User: How can a small helical binder cover exposed hydrophobic side chains while also suiting the polar and charged groups around them? That is the problem at this site on a rhodanese-related sulfurtransferase from Hyphomicrobiales.

Target: MTKEVSRSDLAQAMLSKNPPIVFEALDKKYFDHGHLPGAIMMPPAEVAATAQSHVARRDAPVVIYCASDTCANSHEAASELSNLGYSNIAIFTGGKKDWADAGLKLER

Starting minibinder: QLLFFGLASPEARREAQRFMERLRAIFRGNPEMFRRLMRLFAEAIRRYRARGKRKGLTEEEVLEEVEEEIRRAVRELLSQ

Computed backbone of the complex, before any changes:
């Protein structure tokens, strides 16, 4: 089951002893314009390959986000990874917009 | 300069530095929130070290309590 996390949940996880690998489920143009701290680009057409390259264990904690709470890319990527046996996936449903609205900066 | 606040253990110092770098990455664009969290971190270290000394806690165990308190503060700051 894919769980959903809030902005505060994500920040708390990023500060934990076992922080998640964070993927932005958007293409390079959007990623380069700004992404969450430490996020890795996960183009919607390259979800499986990206996870294989960056996630060493299928139970490693993973968070996926995209542009906002109306963007489906993160849910679609999470569904694809779940089907491939990744067992510890969460979606940051508020996305990049939620992060920025809280006064947090993006990396470039 | 005072990021370690008398921590002697090399392991505790490395963990404190790692935690602080993660905190800074999240809040780099909001210096007032970062300064507030840094003040809370320093105060928590002093408080938990005093308690830990009386209860025989290691510096690593003290740091676990401090980090948990800061994570709670971050959750509250970012809940709205």
């Amino acid at each position: 089951m894919t769980k959903e996390v809030s902005r505060s949940d994500l920040a708390q996880a990023m500060l934990s002893k076992n922080p998640p690998i964070v993927f932005e489920a958007l293409d390079k143009k959007y990623f380069d314009h700004g992404h969450l701290p430490g996020a890795i680009m996960m183009p919607p057409a390259e979800v499986a390959a990206t996870a294989q390259s960056h996630v060493a264990r299928r139970d490693a904690p993973v968070v996926i986000y995209c542009a906002s709470d109306t963007c489906a890319n993160s849910h679609e990527a999470a569904s694809e990874l779940s089907n491939l046996g990744y067992s510890n996936i969460a979606i940051f449903t508020g996305g990049k917009k939620d992060w920025a609205d809280a006064g947090l900066k993006l990396e470039r | 300069q005072l990021l370690f606040f008398g921590l002697a253990s090399p392991e505790a110092r490395r963990e404190a530095q790692r935690f602080m770098e993660r905190l800074r990455a999240i809040f780099r664009g909001n210096p007032e929130m970062f300064r507030r969290l840094m003040r809370l971190f320093a105060e928590a270290i002093r408080r938990y070290r005093a308690r830990g000394k009386r209860k025989g806690l290691t510096e690593e165990e003290v740091l676990e309590e401090v980090e948990e308190e800061i994570r709670r503060a971050v959750r509250e700051l970012l809940s709205q």

Model: The binder starts with its first and third helices against target Leu15 and its neighbours, and a loop near target Lys105. All structures and binding effects here are computed, and none has been tested experimentally.

User: In the first round, how does changing binder Glu15 to Lys affect affinity?

Model: It probably leaves it unchanged. This first-helix position loses its salt bridge to target Lys17, which appears dispensable. The starting design stays.

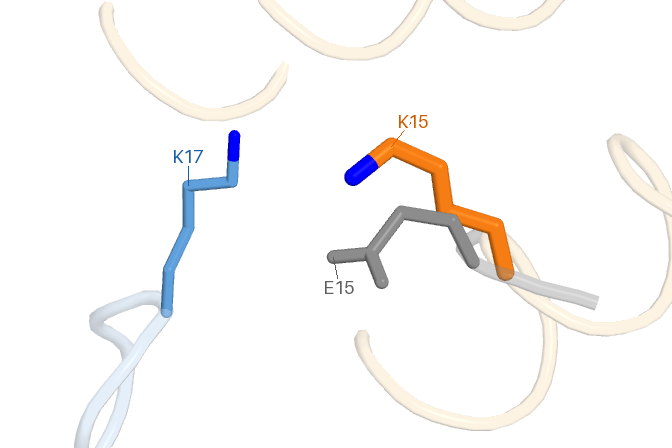
Glu15 to Lys beside target Lys17, with the old side chain gray, the new one orange and target residues blue. In every panel, a dashed line is a polar contact in that particular model; some don't hold up in repeat predictions, and the text doesn't count them.

User: Should I expect Gly29 to Val, Arg75 to Ile and Leu78 to Arg to leave binding intact?

Model: No, predicted binding is far worse, with no reliable placement of the binder. Previously, third-helix Arg75 hydrogen-bonds to target Gln12, and Leu78 rests against target Ser8 and Leu104. Disturbing these may matter, but so may the loop change.

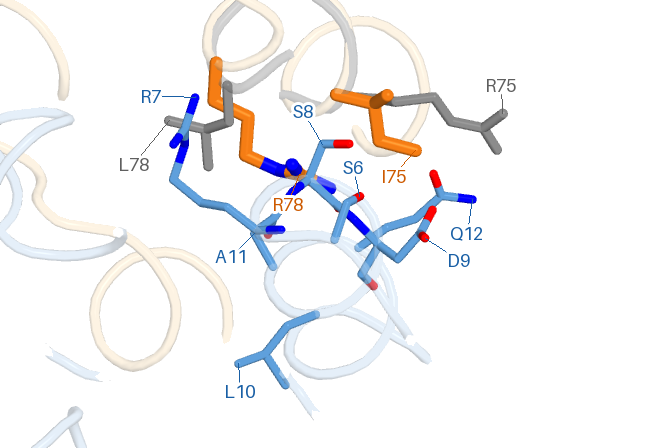
Leu78 to Arg and Arg75 to Ile, overlaid on the earlier pose near target Arg7, Ser8 and Gln12.

User: What's the binding outcome of Glu15 to Asp?

Model: No meaningful shift is predicted. The shorter acid also gives up the bridge to target Lys17, and is not kept.

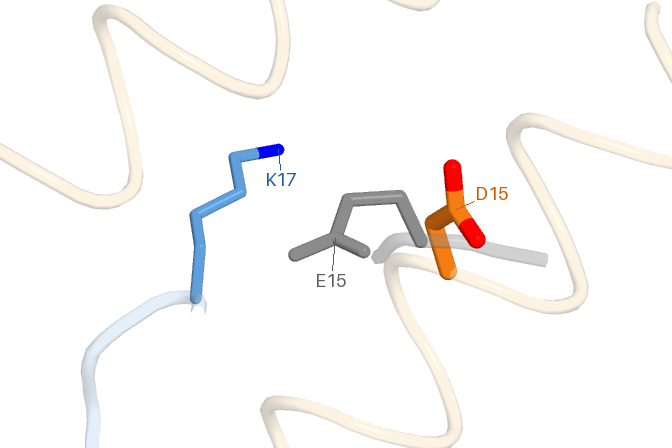
Glu15 to Asp beside target Lys17.

User: What happens to affinity with Leu23 to Tyr, Gly29 to Gln and Arg75 to Leu?

Model: Predicted affinity falls sharply, and no trustworthy complex emerges. The changes replace side chains that meet target Leu15 and Gln12, but none can be blamed individually.

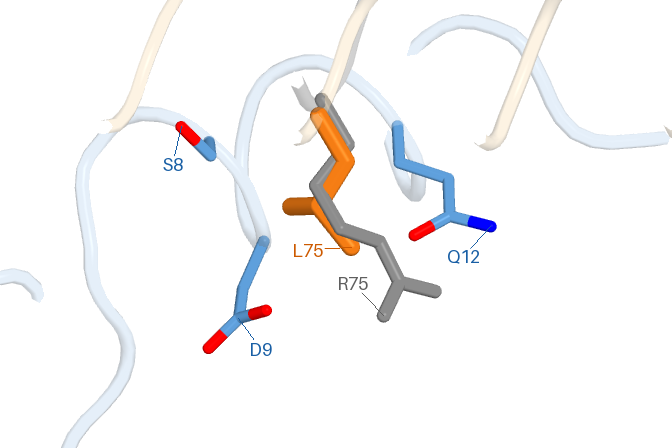
Arg75 to Leu near target Ser8, Asp9 and Gln12.

User: How does Phe27 to Ser change affinity?

Model: It probably lowers it greatly, leaving the binding arrangement uncertain. Phe27 ends the first helix and lies against target Leu104. Its ring may also support the binder's own fold in a way that small, polar serine cannot.

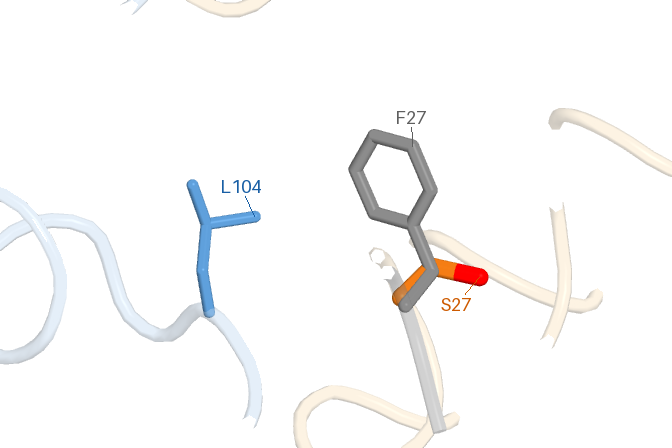
Phe27 to Ser beside target Leu104.

User: Should I expect Arg75 to Lys to leave binding intact, or change it?

Model: Expect a large change for the better. Arginine's hydrogen bond to target Gln12 gives way to packing against target Ser8 and Gln12, plus a salt bridge to Asp9. Lysine seems to position the same charge better. This becomes the best design so far.

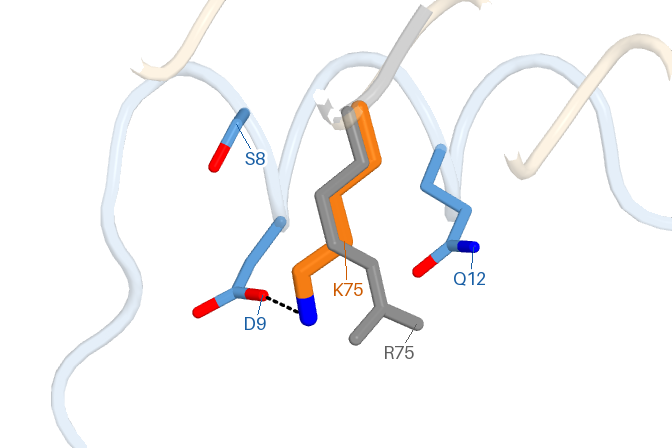
Arg75 to Lys among target Ser8, Asp9 and Gln12.

User: Building on that, what's the outcome of Ile26 to Met?

Model: A predicted reduction. Methionine still meets target Ala11, Met14, Leu15 and Trp99 but loses Leu104, while binder Phe19 comes away from target Leu15. Branched, less flexible isoleucine may seat the first helix better, and it stays.

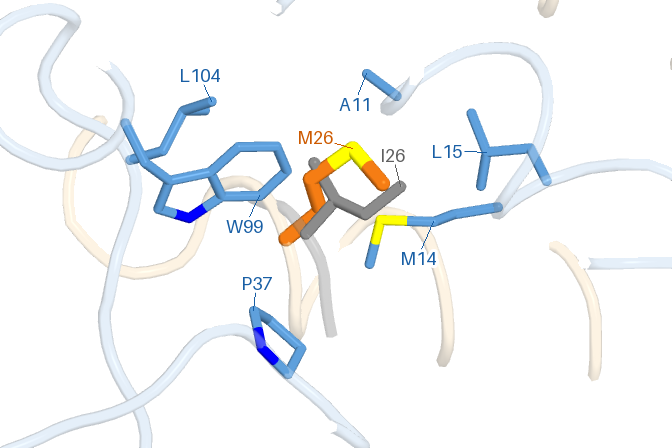
Ile26 to Met among target Ala11, Met14, Leu15, Trp99 and Leu104.

User: What happens to affinity when Arg71 to Ala is introduced?

Model: Predicted affinity rises, and the change is kept. On the third helix, arginine touches target Gln12, Leu15 and Ser16, whereas alanine reaches only Leu15. Binder Arg28 gains a hydrogen bond to the target's Leu106 backbone, so removing bulk perhaps lets the binder settle differently.

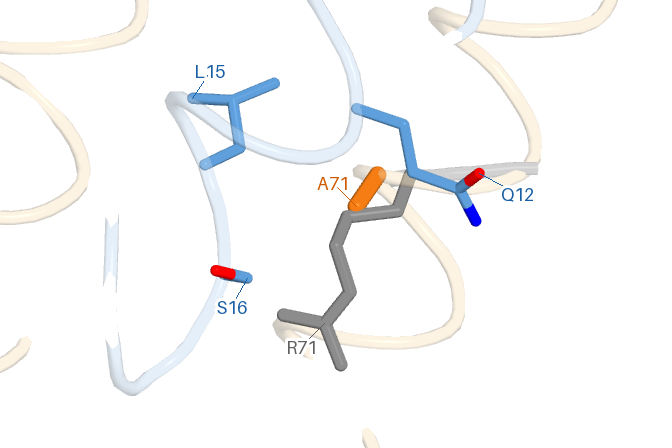
Arg71 to Ala near target Gln12, Leu15 and Ser16.

User: How do Arg22 to Met, Glu67 to Gln and Ser79 to Asp change affinity?

Model: They probably raise it, giving a new best design so far. First-helix position 22 trades contacts with target Ser16 and Pro19 for hydrophobic packing against Met14, Leu15 and Pro37. On the third helix, Gln67 only grazes the target, and Asp79 preserves a hydrogen bond to target Ser8. Methionine is a plausible contributor, but this round cannot separate the three.

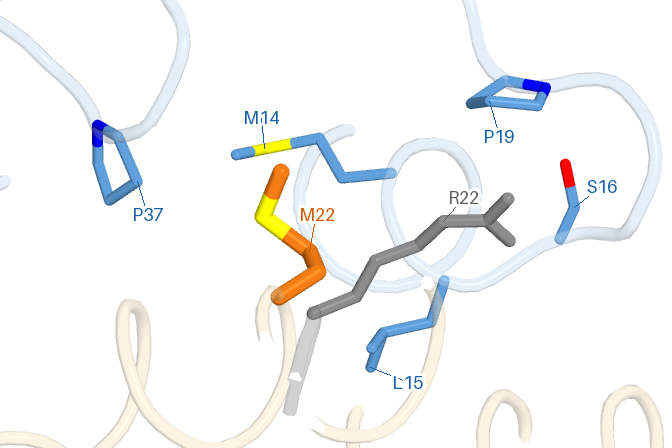
Arg22 to Met near target Met14, Leu15, Ser16, Pro19 and Pro37.

User: Should I expect Phe19 to Met, Gly29 to Asp and Asn30 to Gln to alter binding?

Model: Yes, expect it to worsen. Loop residue Gln30 gains hydrogen bonds to the target backbone at Ala102 and Gly103, but binder Ile26 shifts from target Ala11 and Met14 toward Leu104 and Lys105. That may be a poor exchange.

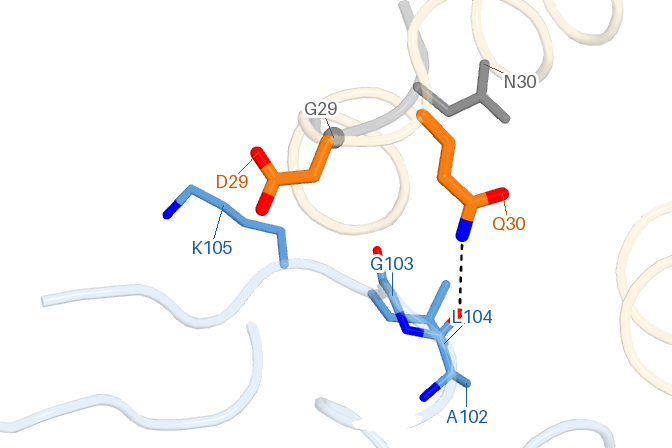
Asn30 to Gln and Gly29 to Asp along target Ala102 through Lys105.

User: What's the outcome of Gly29 to Asp alone?

Model: A predicted reduction, despite a new salt bridge to target Lys105, which glycine only brushes. Binder Arg28 loses its hydrogen bond to target Leu106 and sits near Lys105's like charge. Glycine may permit a loop shape that aspartate disfavors.

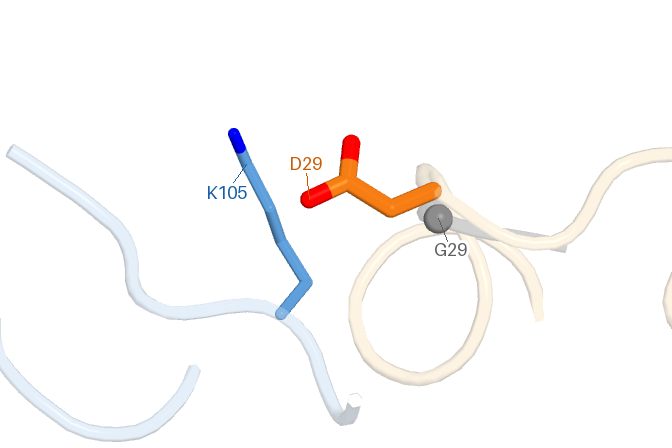
Gly29 to Asp beside target Lys105.

User: What happens when Gly29 to Asp comes with Asn30 to Gln and Ala73 to Leu?

Model: Modelled affinity falls. The new loop residues scarcely reach the target, and third-helix Leu73 makes no lasting contact. Binder Arg28 again loses its bond to target Leu106.

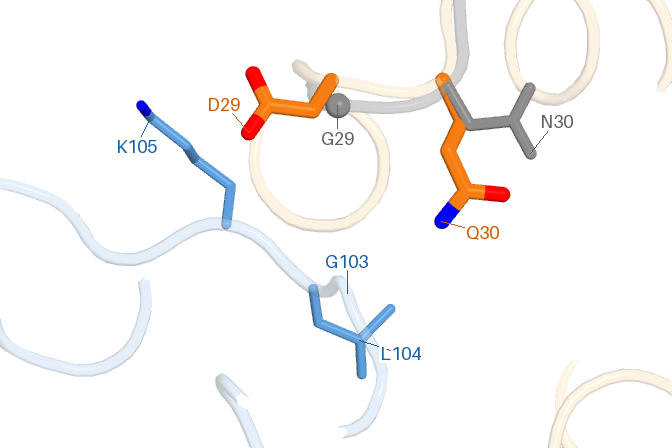
Gly29 to Asp and Asn30 to Gln near target Gly103, Leu104 and Lys105.

User: How does Phe19 to Met alone change affinity?

Model: It probably lowers it. Both side chains lean on target Leu15, but binder Ile26 loses target Ala11 and Met14. The rigid ring may help hold the first helix in place.

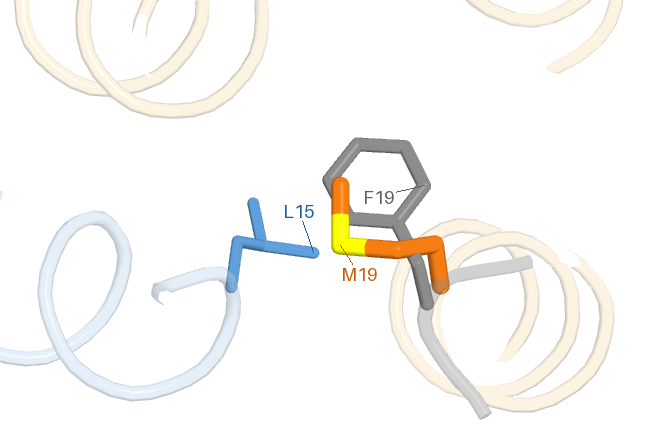
Phe19 to Met beside target Leu15.

User: Should I expect Lys75 to Gln to leave binding intact?

Model: No, predicted binding is much worse. Glutamine still lies against target Ser8 and Gln12 and hydrogen-bonds to Asp9, but a neutral amide cannot form the salt bridge. That suggests the charge pairing matters.

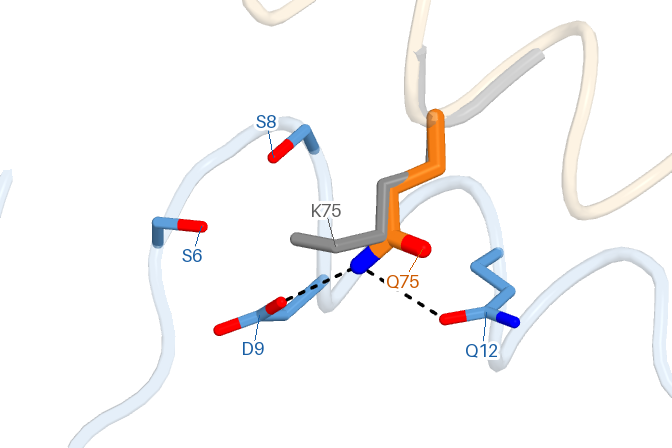
Lys75 to Gln among target Ser8, Asp9 and Gln12.

User: What's the binding outcome of Asn30 to Gln alone?

Model: No meaningful shift is expected. Asparagine has no stable partner on the target, and the longer amide merely skims target Gly103 and Leu104. Asn30 stays.

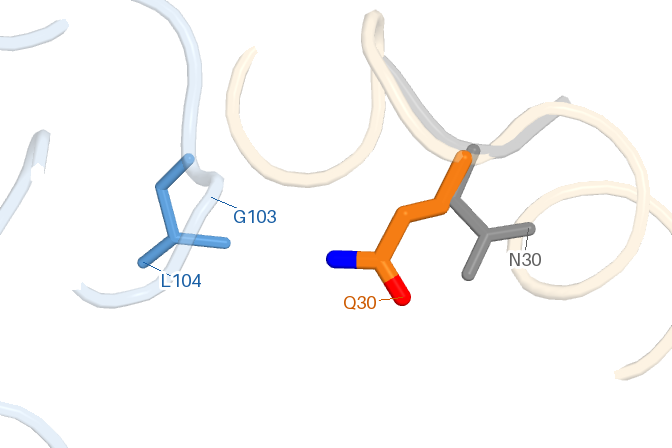
Asn30 to Gln near target Gly103 and Leu104.

User: What happens to affinity with Arg18 to Trp, Phe19 to Tyr and Arg28 to Asn?

Model: Computed affinity falls steeply. The hydrogen bonds from first-helix Arg18 to the target backbone at Met14 and Ser16 disappear, as does Arg28's to target Leu106. Tyr19 adds one to the target's Leu15 backbone, apparently too little to compensate, though each change's share is unknown.

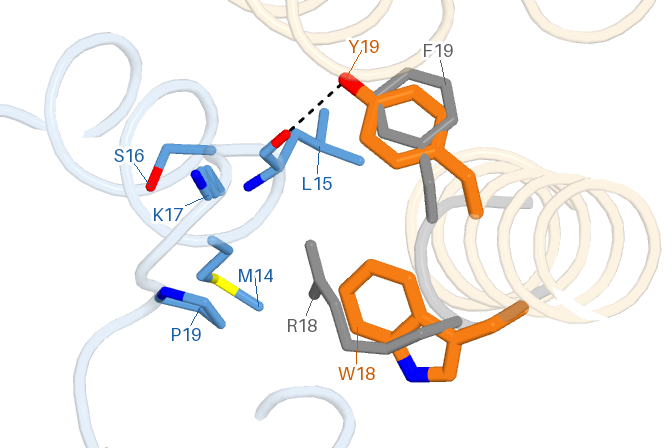
Arg18 to Trp and Phe19 to Tyr near target Met14, Leu15, Ser16 and Pro19.

User: How does Glu15 to Lys affect the best design so far?

Model: It probably leaves affinity unchanged. Either side chain makes only glancing contact with target Lys17. Binder Gln67 gains hydrogen bonds to the target backbone without evident benefit, and Glu15 stays.

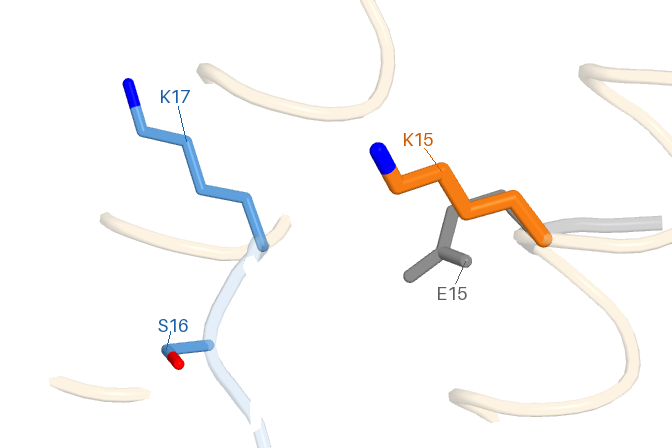
Glu15 to Lys near target Ser16 and Lys17.

User: Should I expect Glu76 to Arg to leave binding intact, or change it?

Model: Expect it to stay intact. Neither residue steadily engages the target from this third-helix position, which likely explains why reversing the charge is tolerated. The change is not kept.

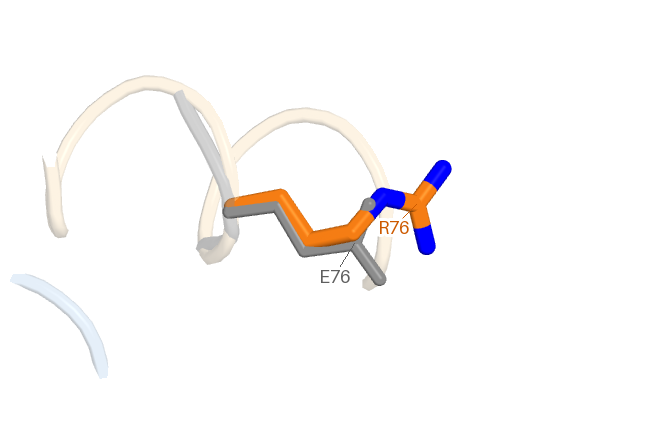
Glu76 to Arg, with no target residue close enough to draw.

User: Which design comes out best overall?

Model: The one carrying Arg22 to Met, Glu67 to Gln, Arg71 to Ala, Arg75 to Lys and Ser79 to Asp. Its predicted binding is far better than the starting design's, with a confidently modelled interface.

Final minibinder: QLLFFGLASPEARREAQRFMEMLRAIFRGNPEMFRRLMRLFAEAIRRYRARGKRKGLTEEEVLEEVQEEIARAVKELLDQ

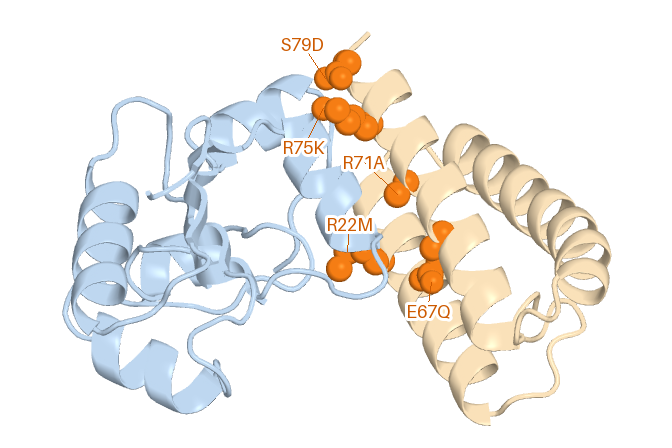
The whole final complex, with the target pale blue, the binder pale orange and the changed side chains as orange spheres.

User: So what does this target want from a binder?

Model: The predictions favor hydrophobic cover for target Leu15, supplied by binder Phe19, Met22, Leu23, Ile26, Ala71 and Val74. Shape counts: aromatic Phe19 and branched Ile26 both outperform methionine, and small Ala71 outperforms arginine.

Around that patch, they favor binder Lys75 paired with target Asp9, and designs that retain Arg18 and Arg28 to hydrogen-bond with the target backbone, although neither arginine is changed alone. Binder positions 15, 30 and 76 tolerate the substitutions tried.

They argue against swapping Lys75 for neutral glutamine, shrinking Phe27 to serine, or replacing Gly29 with aspartate, even when that adds a salt bridge.